Q: What is the starting design, and how does it sit on its target?

The target is a PEP-CTERM protein-sorting domain-containing protein from Methylobacillus: MKKLLNAVKYLLVALTFSGTMAAQAAPVFEVDAATTIPGIYKYNVALLAGDYTLTLEDVDSSFSWLGVTIGQGAAQFGSLNLLGDVDEGILSFSIADTGIYTALLFAQGGVGPVNLVIAAIPEPEMAAMLLAGLGLVTFVARRRRKVS

The binder is a nanobody, with both chains numbered sequentially: QVQLQESGGGLVQAGGSLRLSCTTSGFASSINIISWFRQAPGEEREFVGAITLLEGSTDYADSVKGRFTISRDNAKNTFYLQMNSLKTEDTAVYYCAADLPGPYYVRNLEDYDYWGQGTQVTVSS

Folding the sequences together gives this model.
Amino acid sequence: MKKLLNAVKYLLVALTFSGTMAAQAAPVFEVDAATTIPGIYKYNVALLAGDYTLTLEDVDSSFSWLGVTIGQGAAQFGSLNLLGDVDEGILSFSIADTGIYTALLFAQGGVGPVNLVIAAIPEPEMAAMLLAGLGLVTFVARRRRKVS
Amino acid sequence: QVQLQESGGGLVQAGGSLRLSCTTSGFASSINIISWFRQAPGEEREFVGAITLLEGSTDYADSVKGRFTISRDNAKNTFYLQMNSLKTEDTAVYYCAADLPGPYYVRNLEDYDYWGQGTQVTVSS
């Protein structure tokens, strides 16, 4: 009884967190408003096989050129270049092999905060099955509370 | 094992040119950036320039921009620093450096795991 109630408590917290994450898909990788000076920045990004979005933002319109390329070895999977007054871009890309990938960020002509976000595109069937499973567990926990 | 070896240093008169080479061996596919740094006696090691292996983009320190050029050979195991219009202030030991799965800013010397032994460049007036 007590162990089951604790497990339901953690599942309810996970459901709340999962519901929030489903509404705002949690990033696989994030640079959040980092003050950026001119130069090249390298990030190593662990990615499972799957589909992703990459978002780049020049938060305060600080750079004449802000760009990013995602790749591995010689292979490029996508790039964005924010030139002049363009302050935000998004692309989608696919990863066939789970592994370590590189994001190369390029900044020129200013100093300011940068957002870089890589987020997985979740499978609809998996998300639906997770929500249904959590709902079922919650339903079972409510019935056991009435019986006790 | 990743190994780096610089060569091509020497004595050159101000206004002259010199080309340094960085020969690399034992590189894993995870190496993405080759950089050049320099150190004058009694000073901190400073960034000179870098080239990315993924797309060939370059970054240069303001003090050398327009005078120095980084390139790579077709075999992708040798990198060059072409130094033109040399000044006495360019006198230093020059190092090539390679990144490994670490850090995020190309100009930060603490983000590099592999360094060559250095080659002396002396610019006389």

A: Every structure and binding outcome here is computed, not measured. The nanobody sits on a surface made mostly of strands. Its CDR3 runs alongside target residues I37 to N44, its CDR2 lies across a face that includes target T69, L104 and F106, and its CDR1 meets target K42 and T102.

Q: Where does the design with D to L at position 99 land relative to the start?

A: Below it in predicted binding. Binder D99, in CDR3, forms a salt bridge with target K42, whereas the leucine design has no reliable pose. Leucine carries no charge, so it probably deprives that lysine of a useful partner.

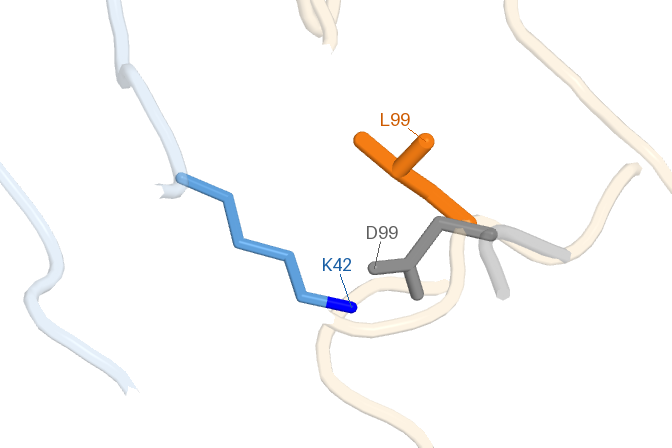
D to L at position 99 is laid onto the earlier pose, with the old side chain gray, the new one orange and target K42 blue. Only one of the repeated predictions is pictured each time, with dashes for its possible hydrogen bonds; the discussion ignores those that don't recur across predictions.

Q: True or false: P to G at position 103 is predicted to favor binding over the start.

A: True, and this design becomes the current lead. Either residue at this CDR3 position only grazes target K42, but with glycine, binder L100 gains a backbone hydrogen bond to that lysine. Removing proline's rigid ring may let the loop settle more comfortably.

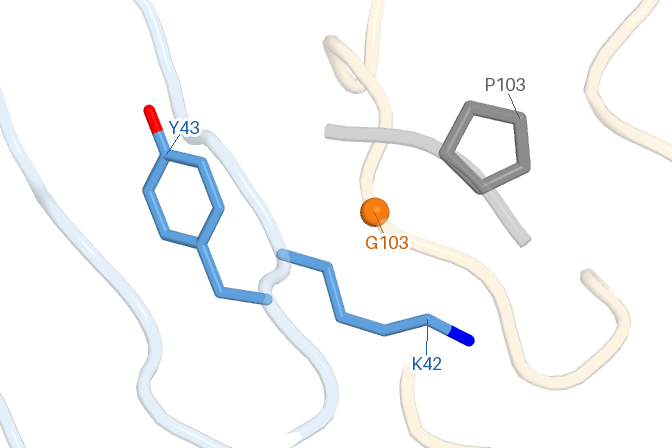
P to G at position 103 is shown near target K42 and Y43.

Q: What's the binding outcome of D to Q at position 59?

A: A large predicted reduction from the current lead. Binder D59, in CDR2, rests against target G39 and I40, and the glutamine design cannot be placed with confidence. Aspartate's shorter reach or its charge may matter, but the contacts don't explain so large a drop.

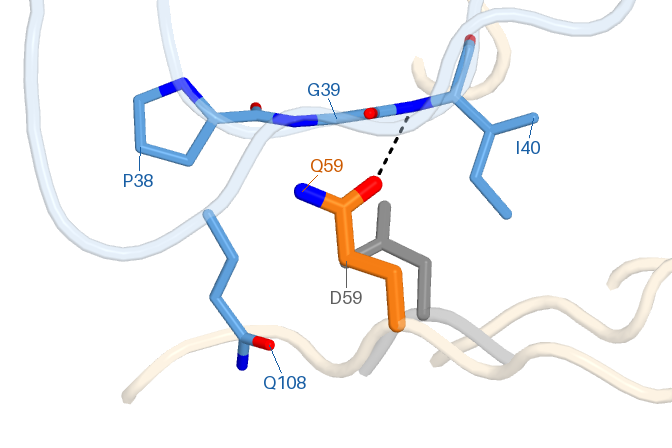
D to Q at position 59 is shown with target P38, G39, I40 and Q108.

Q: Where does N to D at position 32 land relative to the current lead?

A: On par in the predictions, so asparagine stays. Binder N32, in CDR1, touches target K42 and T102 and hydrogen bonds to the threonine. Aspartate trades the T102 contacts for a salt bridge with K42, while binder L100 loses its backbone bond to that lysine. The gain and losses seem to cancel.

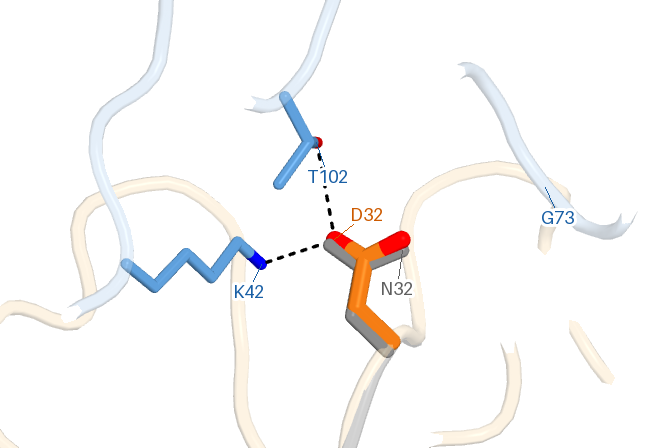
N to D at position 32 is shown with target K42, G73 and T102.

Q: True or false: Y to M at position 105 would favor binding.

A: False; it is predicted to disfavor binding strongly. Binder Y105, in CDR3, lies against target I37, G39 and Y41 and hydrogen bonds to the backbone of target P38. With methionine, no dependable pose emerges. A flexible hydrophobic chain is apparently a poor substitute for a flat ring with a hydroxyl.

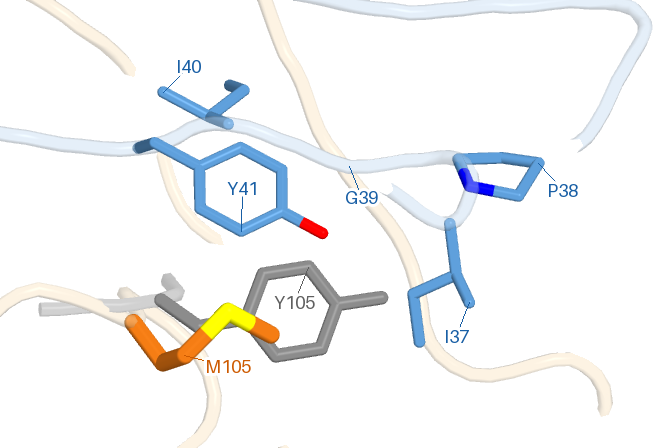
Y to M at position 105 is shown beside target I37 through Y41.

Q: What's the outcome of V to Q at position 106 together with R to Y at position 107?

A: A large reduction in predicted binding. In CDR3, binder V106 nestles against target I40 and pairs with it backbone to backbone, while binder R107 only brushes target P38. The new design's placement is uncertain. Valine suits strand pairing and hydrophobic neighbors, so its loss is a plausible cause, but the two replacements can't be separated.

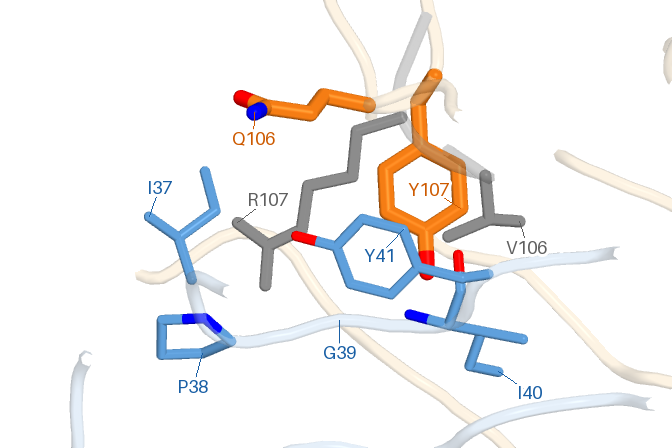
V to Q at position 106 and R to Y at position 107 are laid onto the earlier pose beside target I37 through Y41.

Q: Where does I to Q at position 33 land?

A: Far below the current lead in predicted binding. Binder I33, in CDR1, leans on target K42, and the glutamine design finds no convincing pose. Lysine has a long hydrocarbon stem, which may suit a nonpolar neighbor better than an amide.

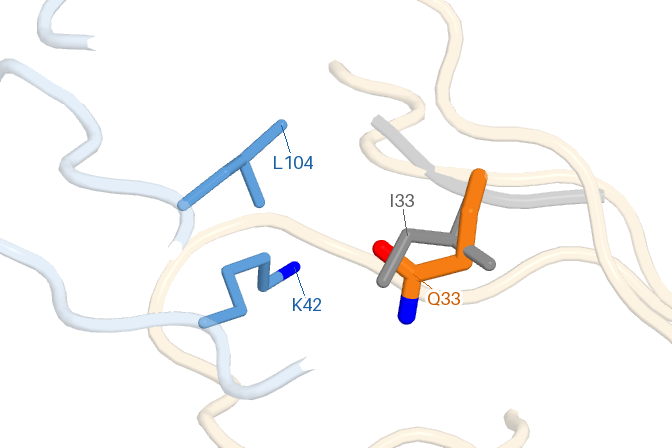
I to Q at position 33 is laid onto the earlier pose near target K42 and L104.

Q: True or false: L to I at position 54 would favor binding.

A: False; predicted binding is about the same, and the current lead stands. Binder L54, in CDR2, contacts target T69, G71, Q76 and L104, with a backbone hydrogen bond to Q76. Isoleucine loses that bond and the T69 contact, while binder N32 gains a hydrogen bond to target K42, which may compensate.

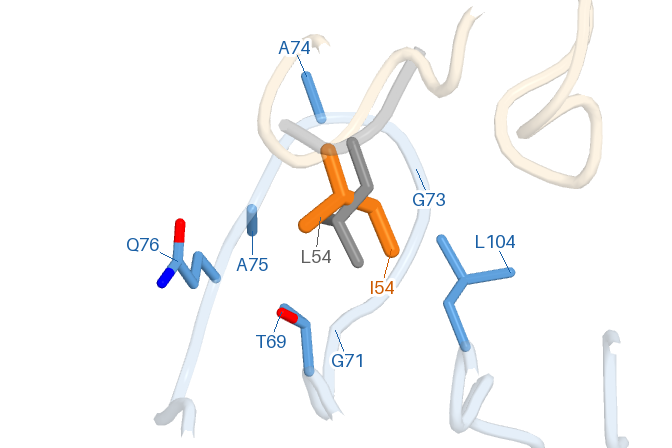
L to I at position 54 is shown among target residues including T69, G71, Q76 and L104.

Q: What's the binding outcome of L to Q at position 54?

A: A predicted improvement, which is carried forward. Glutamine keeps leucine's contacts with target G71 and L104 and the backbone bond to target Q76, and it now hydrogen bonds to target T69, as binder E55 stops doing so. Binder S29 and N32 both gain hydrogen bonds to the backbone of target G73, and N32 also reaches target L104. A polar tip seems to suit the threonine, though the closer fit of CDR1 may contribute too.

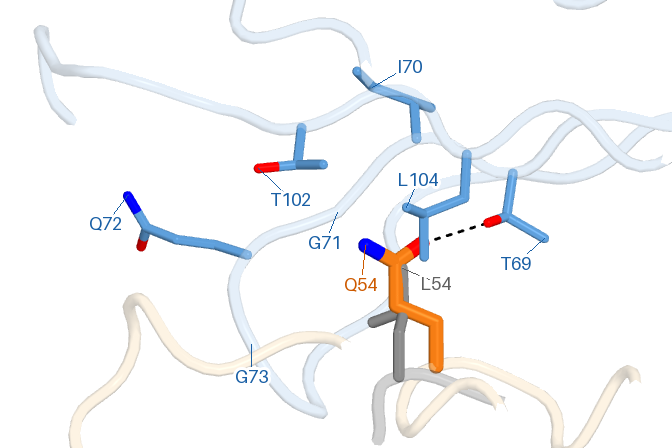
L to Q at position 54 is shown with target T69 through G73, T102 and L104.

Q: Where does S to L at position 29 land relative to the current lead?

A: On par in the predictions, so serine stays. Both residues at this CDR1 position bond backbone to backbone with target G73. Leucine adds contact with target Q72, and binder Q54 gains a hydrogen bond to the backbone of target T102, but these extras apparently count for little.

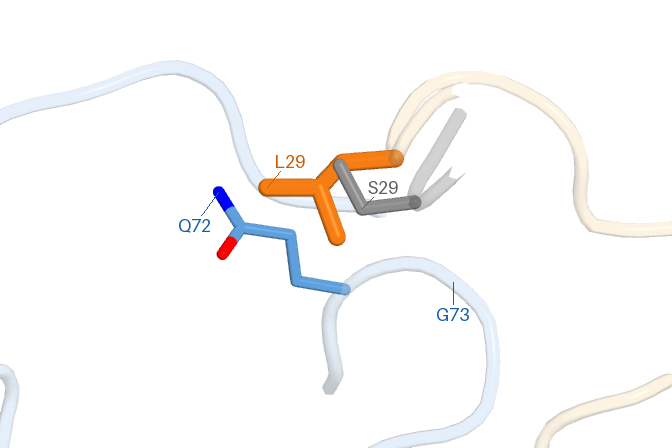
S to L at position 29 is shown beside target Q72 and G73.

Q: True or false: S to W at position 57 would favor binding.

A: True, as predicted binding improves and this becomes the current lead. Binder S57, in CDR2, touches only target F106, whereas tryptophan also covers target W65, G67, V68 and T69. Its broad ring plausibly fills the space over the glycine, next to aromatic neighbors. Binder Q54 also gains contact with target A74 and a hydrogen bond to the backbone of target G73, and binder E55 gains one to target S79.

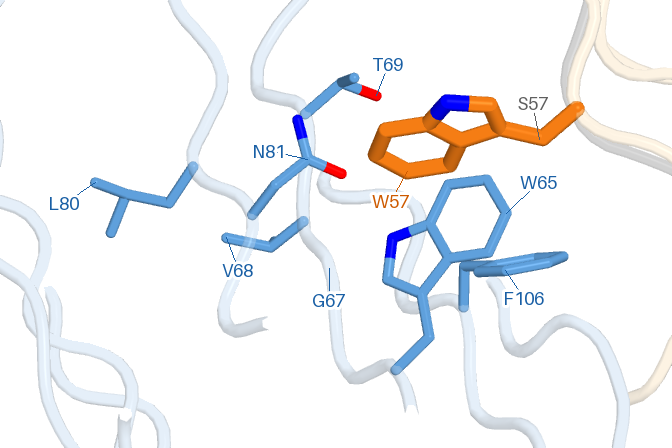
S to W at position 57 is shown among target residues including W65, G67, V68, T69 and F106.

Q: What's the outcome of W to G at position 57 together with Y to S at position 105?

A: A large reduction in predicted binding. Binder W57 covers the patch around target W65 and F106, and binder Y105 the patch around target I37 and Y41. Without both rings there is no trustworthy pose, probably because so much packing is lost. Each replacement's share is unknown.

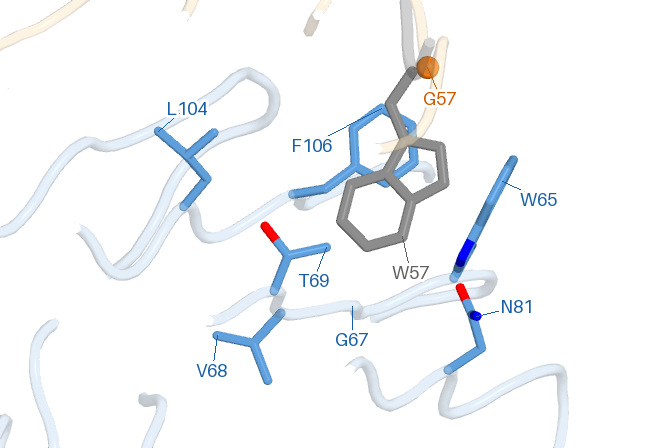
W to G at position 57 is laid onto the earlier pose near target residues including W65, G67, T69 and F106.

Q: Where does E to D at position 55 land?

A: Level with the current lead in predicted binding, so it isn't kept. Binder E55, in CDR2, touches target T69 and Q76 and hydrogen bonds to target Q76 and S79. The shorter aspartate retains only the T69 contact, and binder D59 loses touch with target G39. Those hydrogen bonds appear dispensable, perhaps because water serves as well.

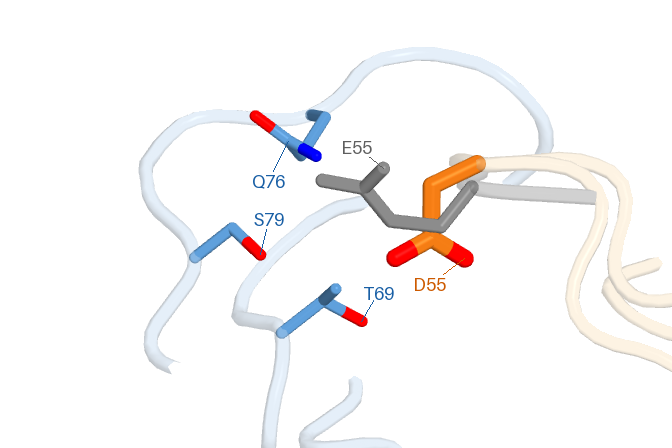
E to D at position 55 is shown with target T69, Q76 and S79.

Q: True or false: E to A at position 55 together with L to R at position 100 would favor binding.

A: True in the predictions, and both join the current lead. Alanine gives up glutamate's hydrogen bonds and only skims target T69 and Q76. In CDR3, arginine keeps leucine's backbone bond to target K42. Binder S29 gains contact with target Q72, binder W57 with target N81, and binder Q54 with target T69 while leaving target A74. The benefit may come from this wider adjustment, and neither replacement can be credited alone.

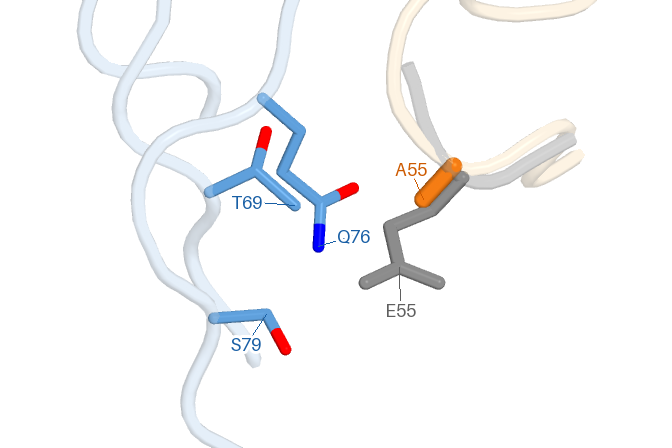
E to A at position 55 is shown with target T69, Q76 and S79.

Q: What's the binding outcome of G to I at position 103?

A: A predicted reduction. Isoleucine presses against target K42, which glycine hardly reaches. Binder S30 gains a backbone bond to that lysine, and binder Q54 regains target A74. However, binder P101 loses its backbone bond to target N44, binder Y104 its packing with target Y41, and binder N32 its packing with target K42. Since glycine outranks both proline and isoleucine, the loop probably benefits from a small, flexible residue here.

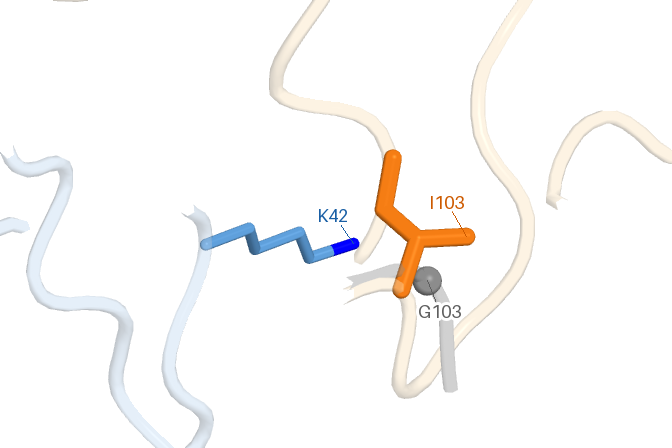
G to I at position 103 is shown beside target K42.

Q: Which design ranks best overall?

A: The one with P to G at position 103, L to Q at position 54, S to W at position 57, E to A at position 55 and L to R at position 100. Its predicted binding is far better than the start's, and its interface is modelled with confidence.

Its sequence is: QVQLQESGGGLVQAGGSLRLSCTTSGFASSINIISWFRQAPGEEREFVGAITLQAGWTDYADSVKGRFTISRDNAKNTFYLQMNSLKTEDTAVYYCAADRPGGYYVRNLEDYDYWGQGTQVTVSS

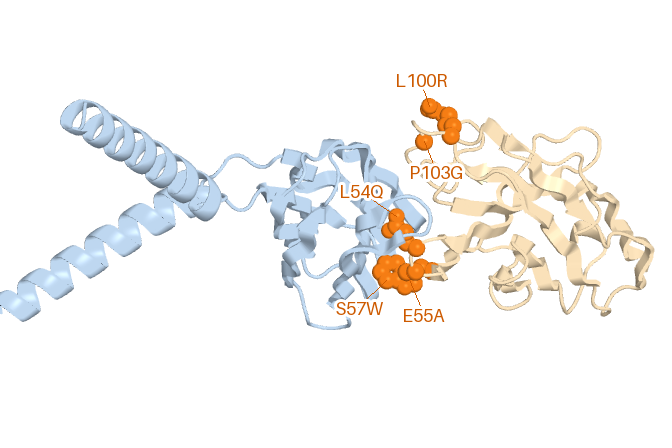
The whole final complex shows the target in pale blue and the binder in pale orange, with side chains that differ from the start as orange spheres.

Q: What does this target want from a binder?

A: The predictions favor a CDR3 that pairs its backbone with target I40 and K42 through binder V106 and Y104, with tyrosine at 105, glycine at 103 and an acidic residue at 99 facing that lysine. In CDR2, they favor a broad aromatic at 57 over target W65, G67 and F106, glutamine at 54 to bond with target T69, and aspartate at 59. In CDR1, they prefer nonpolar isoleucine at 33. Binder positions 29, 32 and 55 tolerate the replacements tried.

The predictions disfavor stripping the binder's aromatic rings, leucine at 99, glutamine at 33 or 59, a rigid or bulky residue at 103, and glutamine at 106 combined with tyrosine at 107.